The target is a DUF370 domain-containing protein from the bacterial candidate phyla; the sequence used here may be a single domain of it.

Target sequence: MKTLHIGQGVFFGEHEVIGIFSSISLNSDFLEKMKEERKIRNESEKQKSLALIDKKGKVLLYFSRINAGSLIKRITE

Starting binder, a 78-residue minibinder: MSEKRRKAVRELLEFFKNEEAKRIIDEYLNSDDYEIVNIQFAEKGAEPDYADDPDVESIIENVGGNTLVIEVKRKPPQ

Here is the predicted structure of the unmutated complex.
């Protein structure tokens, strides 16, 4: 089974990954909304990607400073 | 794709800049023929990562300098 290594010891199985998106695909209103909701902890650094995760029926947003292409390459056995 | 997953994707699409990518994803979200397994929208040069399931097909589109990959399965016949 392939896993996504999103960094800092966080892993998800490939079947838990709904999608991986480059942050350049998202308008600035989204990033500001997520900052206001405290879903992005380090507001001084640009988040380059977003992983949309389904963990046992709960949908989670994981932002990363790693670009989407690099995250996809981290999907390994 | 579960209805919860479909809803999550639709909500995220509201914030997409690229209308072509949004239209393509929405087409497969609403498809009678295919079910989305996952979506990848990444910088040009990223390689698609196929699921280990032989029933999964990849839709690959070059959109605005990025690569959109939608992995899908055919829906069962009605």
């Amino acid at each position: 089974m392939k896993t996504l290594h999103i960094g800092q010891g966080v892993f998800f199985g490939e079947h838990e990954v709904i999608g991986i998106f480059s942050s350049i695909s998202l308008n600035s209103d989204f990033l500001e909304k997520m900052k206001e909701e405290r879903k992005i902890r380090n507001e001084s650094e640009k988040q380059k990607s977003l992983a949309l995760i389904d963990k046992k029926g709960k949908v989670l947003l994981y932002f990363s400073r790693i670009n989407a292409g690099s995250l996809i390459k981290r999907i390994t056995e | 794709m579960s209805e919860k997953r479909r809803k999550a994707v639709r909500e995220l699409l509201e914030f997409f800049k690229n209308e072509e990518a949004k239209r393509i994803i929405d087409e497969y979200l609403n498809s009678d023929d295919y079910e989305i397994v996952n979506i990848q929208f990444a910088e040009k040069g990223a390689e698609p990562d196929y699921a280990d399931d032989p029933d999964v097909e990849s839709i690959i589109e070059n959109v605005g300098g990025n690569t959109l990959v939608i992995e899908v399965k055919r829906k069962p016949p009605q």

The site centers on the target strand from I18 to S22, which pairs with the binder's first strand through I39 and F41. On one side, the binder's first helix covers a hydrophobic patch formed by the target's F21, L26, F30 and L50. On the other, the end of the binder strand and the following loop face the target's A68, I72 and I75. All structures and binding effects described here are inferred by computation, with none observed experimentally. Each variant mutates the template, meaning the best binder so far, and is compared with it.

## Variant 1: E14Y and A42K

The predicted effect of E14Y with A42K is strongly negative. In the template, the binder's E14, on the first helix, only grazes target N27, while A42, on the first strand, rests against target A68. The variant has no reliable pose, so its contacts cannot be read. A long, charged lysine may fit poorly in the alanine's place, but the two mutations cannot be separated.

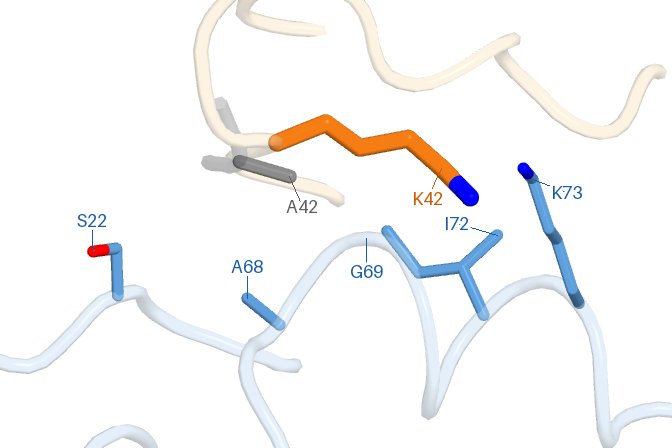
A42K, with the variant laid onto the template's pose near target S22, A68 and I72; in close-ups the old side chain is gray, the new one orange and target residues blue. In every panel, a dashed line is a polar contact in that particular model; the discussion ignores those that don't recur across predictions.

## Variant 2: A46S

A46S has a neutral predicted effect. This loop alanine skims target G69, and serine similarly skims target I72 and K73, with no hydrogen bond for its hydroxyl. The salt bridge from binder D49 to target K2 disappears without evident cost. The template stays.

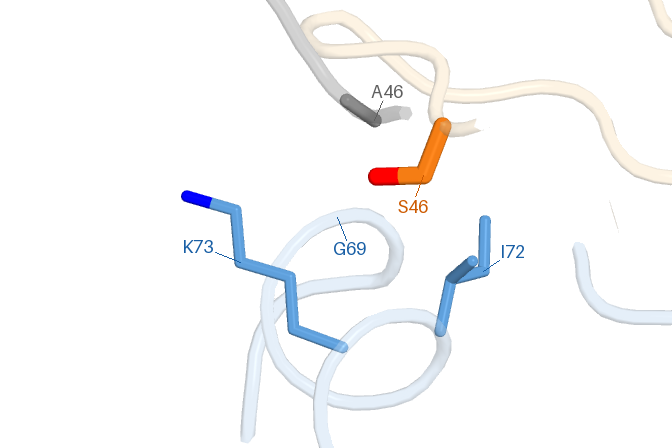
A46S beside target G69, I72 and K73.

## Variant 3: D52E

The calculation is indifferent to D52E. The loop aspartate lies near the like charges of target E14 and E77. Glutamate moves clear of E14 but remains near E77, and binder D49 again loses its salt bridge. Lengthening the side chain keeps an acid in acidic surroundings, and the mutation is not retained.

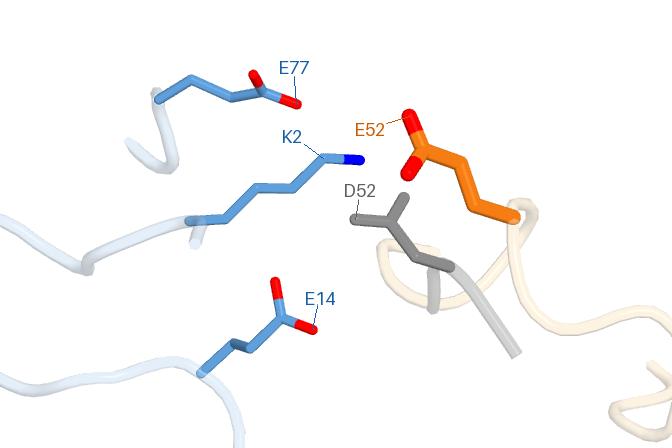
D52E with target K2, E14 and E77.

## Variant 4: A8N and D49Q

A8N with D49Q is disfavored by the calculation. Asparagine keeps the helix's contact with target V59, though it brings a polar group against a hydrophobic one. In the loop, glutamine still lies on target I75 but trades the K2 salt bridge for a hydrogen bond to the backbone of target E14.

The pose shifts. Binder E47 gains a hydrogen bond to target T76, while on the helix K4 and R5 lose their bonds to the target backbone and L12 leaves target L26. This loosening may explain the result, though either mutation could cause it.

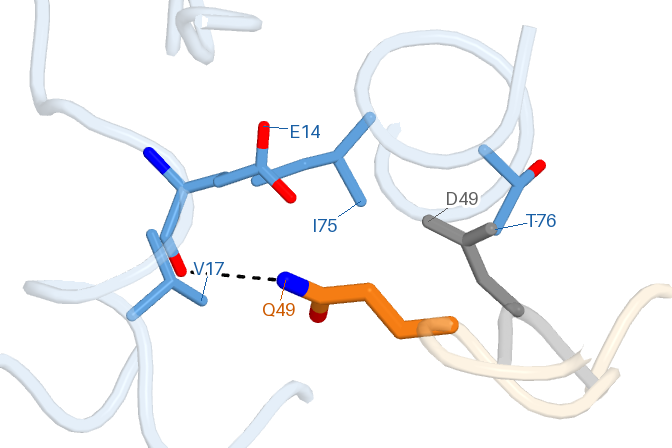
D49Q, with the old binder laid onto the new pose, near target E14, I75 and T76.

## Variant 5: L12V and E43P

Together, L12V and E43P are strongly disfavored by the calculation. From the helix, L12 reaches target F21, L26, F30 and L50; the shorter valine keeps only F21 and picks up L52. Just past the strand, E43 hydrogen-bonds to target S22, which proline cannot do with its side chain. Both losses could plausibly contribute.

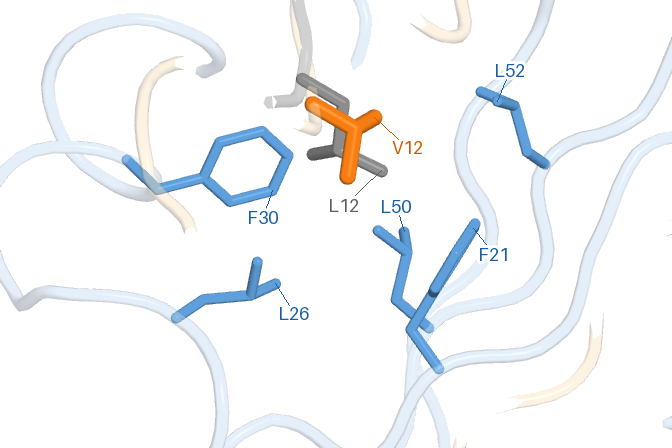
L12V among target F21, L26, F30, L50 and L52.

## Variant 6: D49E

For D49E, the predicted effect is positive. Glutamate preserves the salt bridge to target K2 and the contact with target I75, and its backbone now also hydrogen-bonds to K2. Next door, binder Y50 settles against target H15, forming hydrogen bonds to it and to the backbone of target E14. Binder D52 moves clear of the target's acids.

The extra methylene seems to let the loop seat better, outweighing E49's own approach to target E14 and the loss of binder K4's bond to target G57. D49E enters the template.

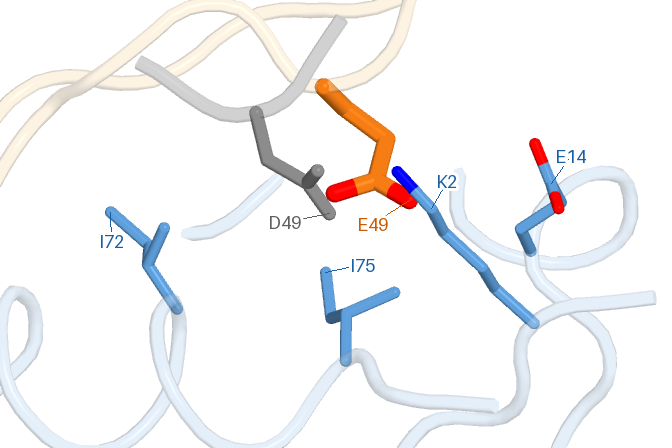
D49E with target K2, E14, I72 and I75.

## Variant 7: F15W and K44E

The pair F15W and K44E is favored by the calculation. At the end of the helix, tryptophan keeps phenylalanine's backbone hydrogen bonds to target N27 and its packing against target F30 and K33, while exchanging side-chain contact with N27 for D29. Loop residue 44 only brushes target G69, before and after. Elsewhere, binder K17 and E49 lose hydrogen bonds to target I24 and K2, respectively.

The broader indole ring may cover this target helix better, but the charge reversal could also help. Both mutations are carried forward.

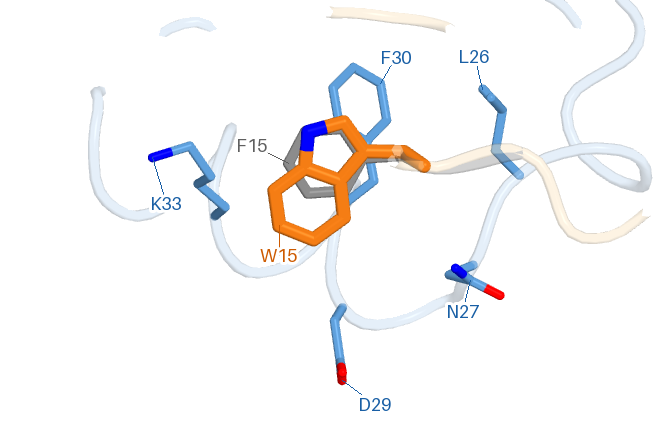
F15W against target N27, D29, F30 and K33.

## Variant 8: E14K

E14K makes no appreciable difference to the prediction. As either glutamate or lysine, this binder helix residue scarcely reaches target N27, so its charge appears to matter little. The template keeps glutamate. This tolerance hints that A42K was the larger problem in variant 1, although tyrosine at 14 is not tested alone.

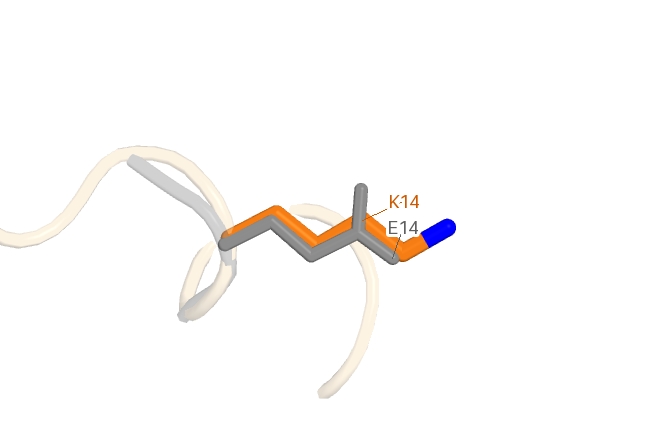
E14K, with no target residue close enough to be drawn.

## Variant 9: Q40E

The predicted effect of Q40E is neutral. Glutamine and glutamate both lie against target I72 from the binder strand, suggesting that their shared shape matters more than charge. Binder E49 regains its backbone bond to target K2 and moves away from target E14, with no net benefit. Q40 stays.

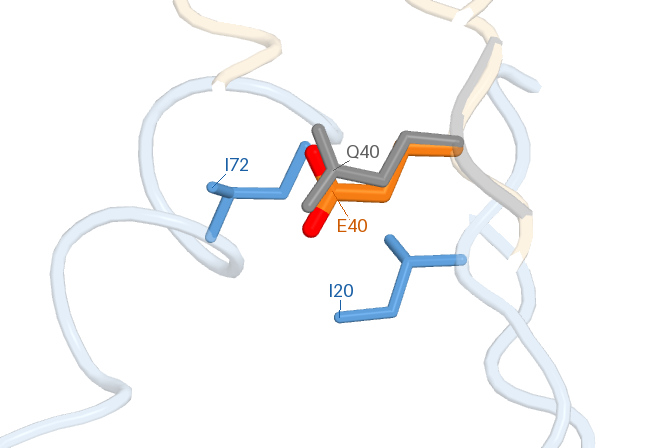
Q40E near target I20 and I72.

## Variant 10: L12V

On its own, L12V has a negative predicted effect. Valine touches target F21, L50 and L52, and binder A8 also reaches L52, but leucine's contacts with target L26 and F30 are gone. The same contacts vanished in variant 5, which suggests that spanning this patch takes leucine's extra length. Valine is also less suited to a helix.

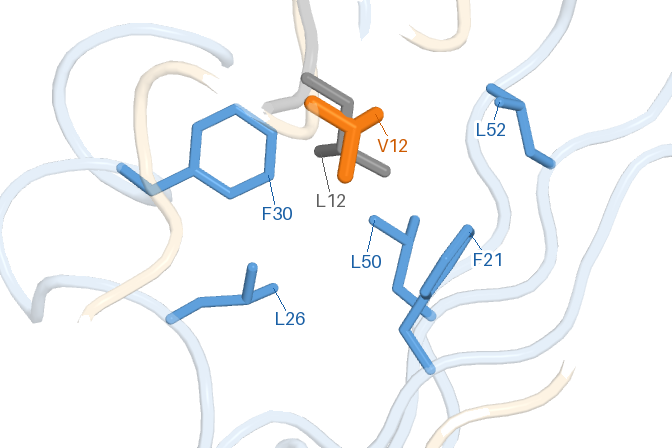
L12V in the patch formed by target F21, L26, F30, L50 and L52.

## Variant 11: W15F and A42N

The calculation strongly disfavors W15F with A42N. The restored phenylalanine retains the backbone bonds to target N27 and packs on target D29, F30 and K33. Asparagine at 42, however, leaves target A68 for G69, and binder Y50 loses its hydrogen bonds to target E14 and H15. Since position 15 changes so little in its contacts, the larger, polar residue at 42 is the likelier cause, though it is not isolated.

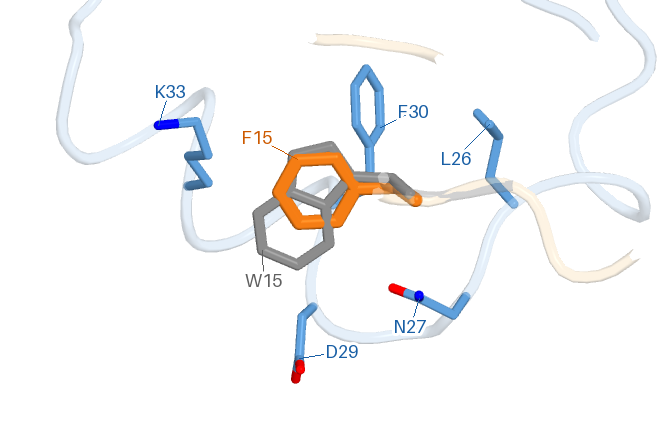
W15F beside target N27, D29, F30 and K33.

## Variant 12: A42G

A42G is disfavored by the calculation. Without the methyl group that sits on target A68, the residue makes only glancing contact with target S22 and A68. Binder E43 comes off target I24, and E49 exchanges its K2 salt bridge for a backbone bond, while K17 regains its bond to I24. Glycine probably leaves a small gap and makes the strand end more flexible.

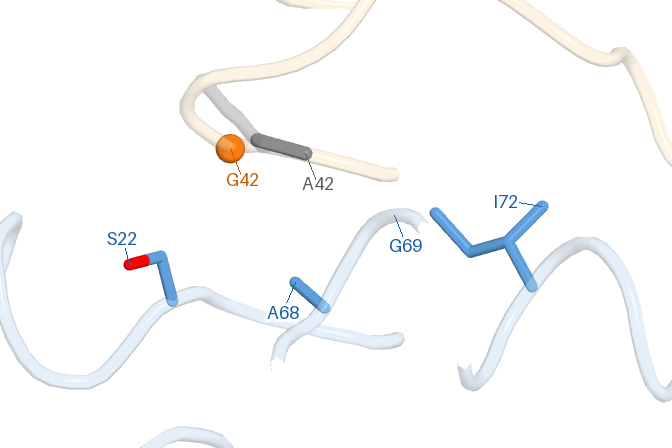
A42G near target S22, A68, G69 and I72.

## Variant 13: N66L

The predicted effect is positive for N66L. On the binder's third strand, asparagine makes no lasting contact with the target, whereas leucine packs against target I24 and S25. Binder K17 also recovers its hydrogen bond to the I24 backbone. A hydrophobic side chain here appears to extend the interface by covering the target's isoleucine, and N66L joins the template.

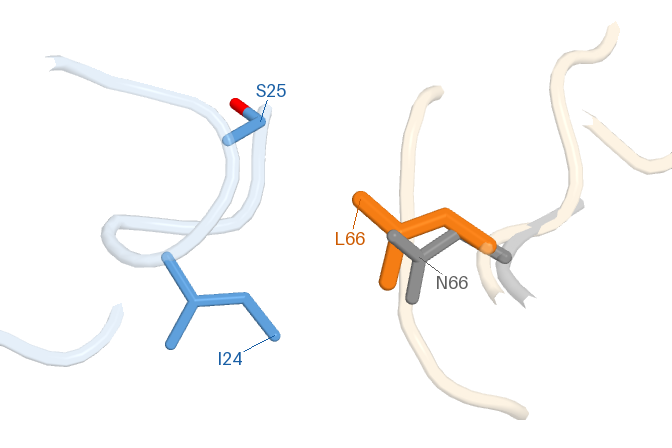
N66L against target I24 and S25.

## Variant 14: K17E

K17E leaves the prediction essentially unchanged. In the loop after the helix, lysine lies along target I24 through N27 and hydrogen-bonds to the I24 backbone. Glutamate gives up I24 and L26 but bonds to N27, and the backbone pairing with target S25 survives. Binder W15 loses a bond to N27 as K4 regains its bond to target G57. These exchanges seem to balance, and K17 remains.

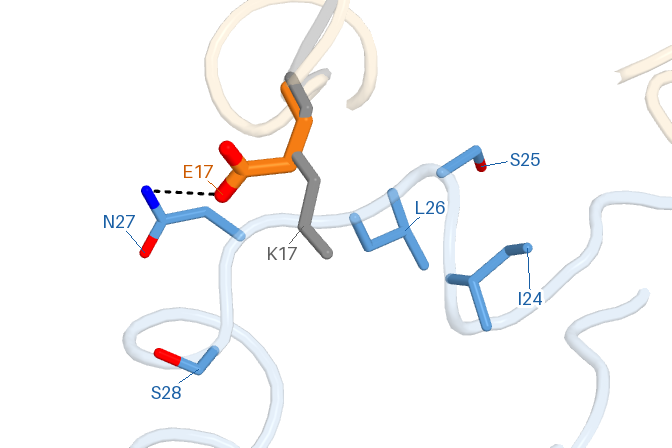
K17E alongside target I24, S25, L26 and N27.

## Variant 15: E43L

E43L carries a negative predicted effect. Glutamate hydrogen-bonds to target S22 and, in this template, also rests on target I24. Leucine cannot supply that bond and hardly reaches I24, while binder E49 again swaps its K2 salt bridge for a backbone bond. Despite the nearby isoleucine, this position seems to need glutamate's reach and polar tip.

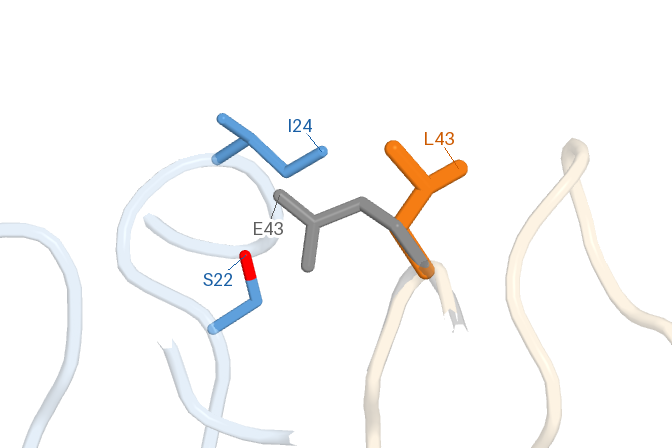
E43L beside target S22 and I24.

## Variant 16: W15L and E43Y

Combining W15L with E43Y gives a large negative predicted effect. Leucine at 15 holds only target F30, losing D29, K33 and the backbone bonds to N27. Binder L12 and F16 also lose target L26. Tyrosine at 43 bonds to target S22 through its backbone but leaves I24, and binder E49's salt bridge breaks. Both flanks of the interface appear weakened, so neither mutation can take sole blame.

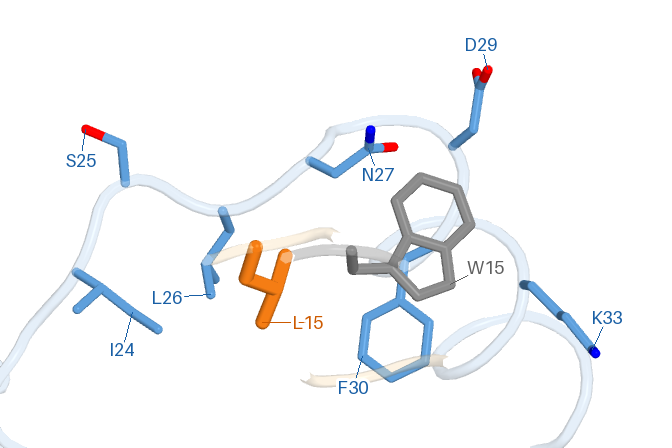
W15L near target L26, N27, D29, F30 and K33.

## Variant 17: V37E and E44N

The calculation disfavors V37E with E44N. Both positions are peripheral: strand residue 37 grazes target V17 and, as glutamate, I18, while loop residue 44 grazes target G69 and, as asparagine, K73. Binder E43 shifts from target I24 toward N67 and A68, and E49 loses its salt bridge, though K4 regains its bond to target G57. The contacts offer no clear explanation; losing valine's preference for strands is one possibility.

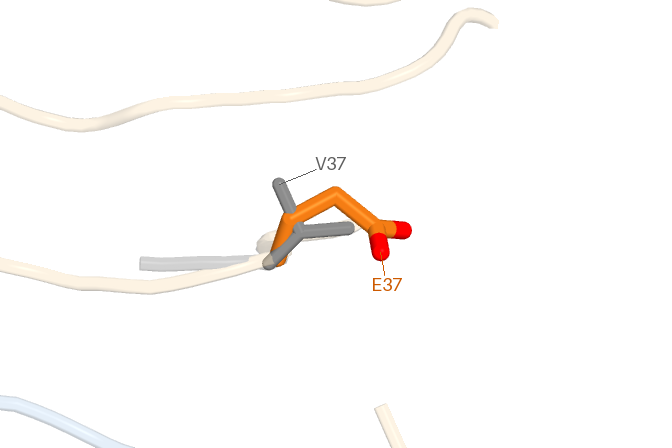
V37E, with no target residue near enough to be shown.

## Variant 18: A42W

A42W is strongly disfavored by the calculation. Tryptophan reaches target G69, I72 and K73 but abandons alanine's contact with A68. Binder F41 gains target F21, yet E43 loses target I24 and E49 loses its salt bridge. The bulky ring probably displaces the adjoining loop. Together with the glycine result, this suggests a close fit around a methyl group.

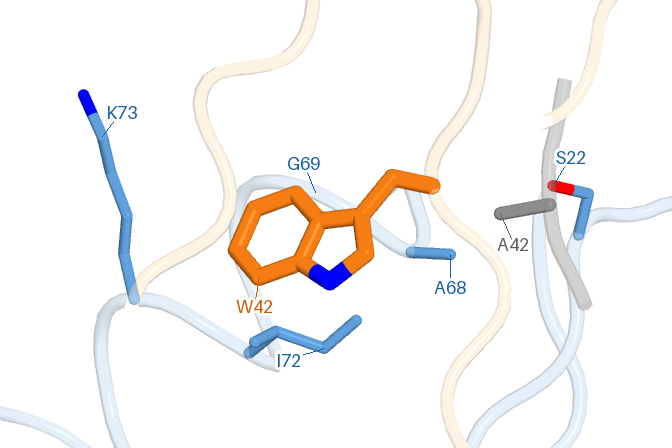
A42W with target S22, A68, G69, I72 and K73.

## What the target wants

The best design is the template from variant 13, which carries F15W, K44E, D49E and N66L. Its modelled interface is confident, and the calculation strongly favors it over the starting binder.

Final sequence: MSEKRRKAVRELLEWFKNEEAKRIIDEYLNSDDYEIVNIQFAEEGAEPEYADDPDVESIIENVGGLTLVIEVKRKPPQ

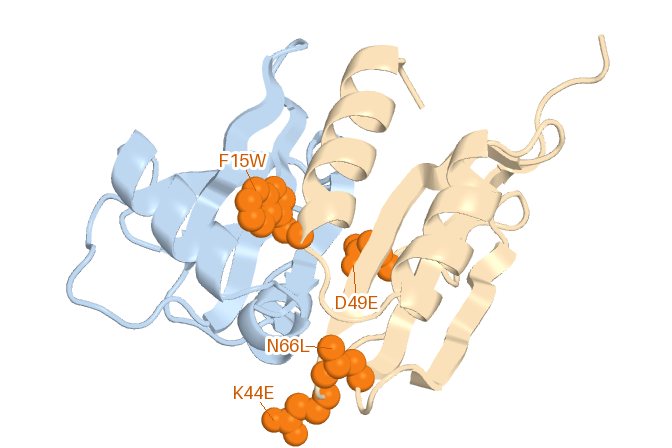
The final complex, with the target pale blue, the binder pale orange and side chains that differ from the start as orange spheres.

The predictions favor a binder that pairs I39 and F41 with the target's I18 to S22 strand and covers the adjacent hydrophobic patch with L12 and F16. Binder R5 adds a salt bridge to target D54, and A8 rests on target V59. Of these, only position 12 is tested alone, and it prefers leucine to valine. A large aromatic at binder position 15 suits target F30 and K33, although tryptophan's advantage is seen only alongside K44E.

Around that core, the predictions favor alanine at binder position 42 against target A68, glutamate at 43 for target S22, and leucine at 66 over target I24. Glutamate at 49 is preferred, apparently for seating the loop and Y50 against the target, since the K2 salt bridge can be lost without penalty. Binder positions 14, 17, 40, 46 and 52 tolerate the single mutations tried. The changes to avoid, by these calculations, are shortening residue 12, removing the polar tip of residue 43, and either shrinking or enlarging residue 42.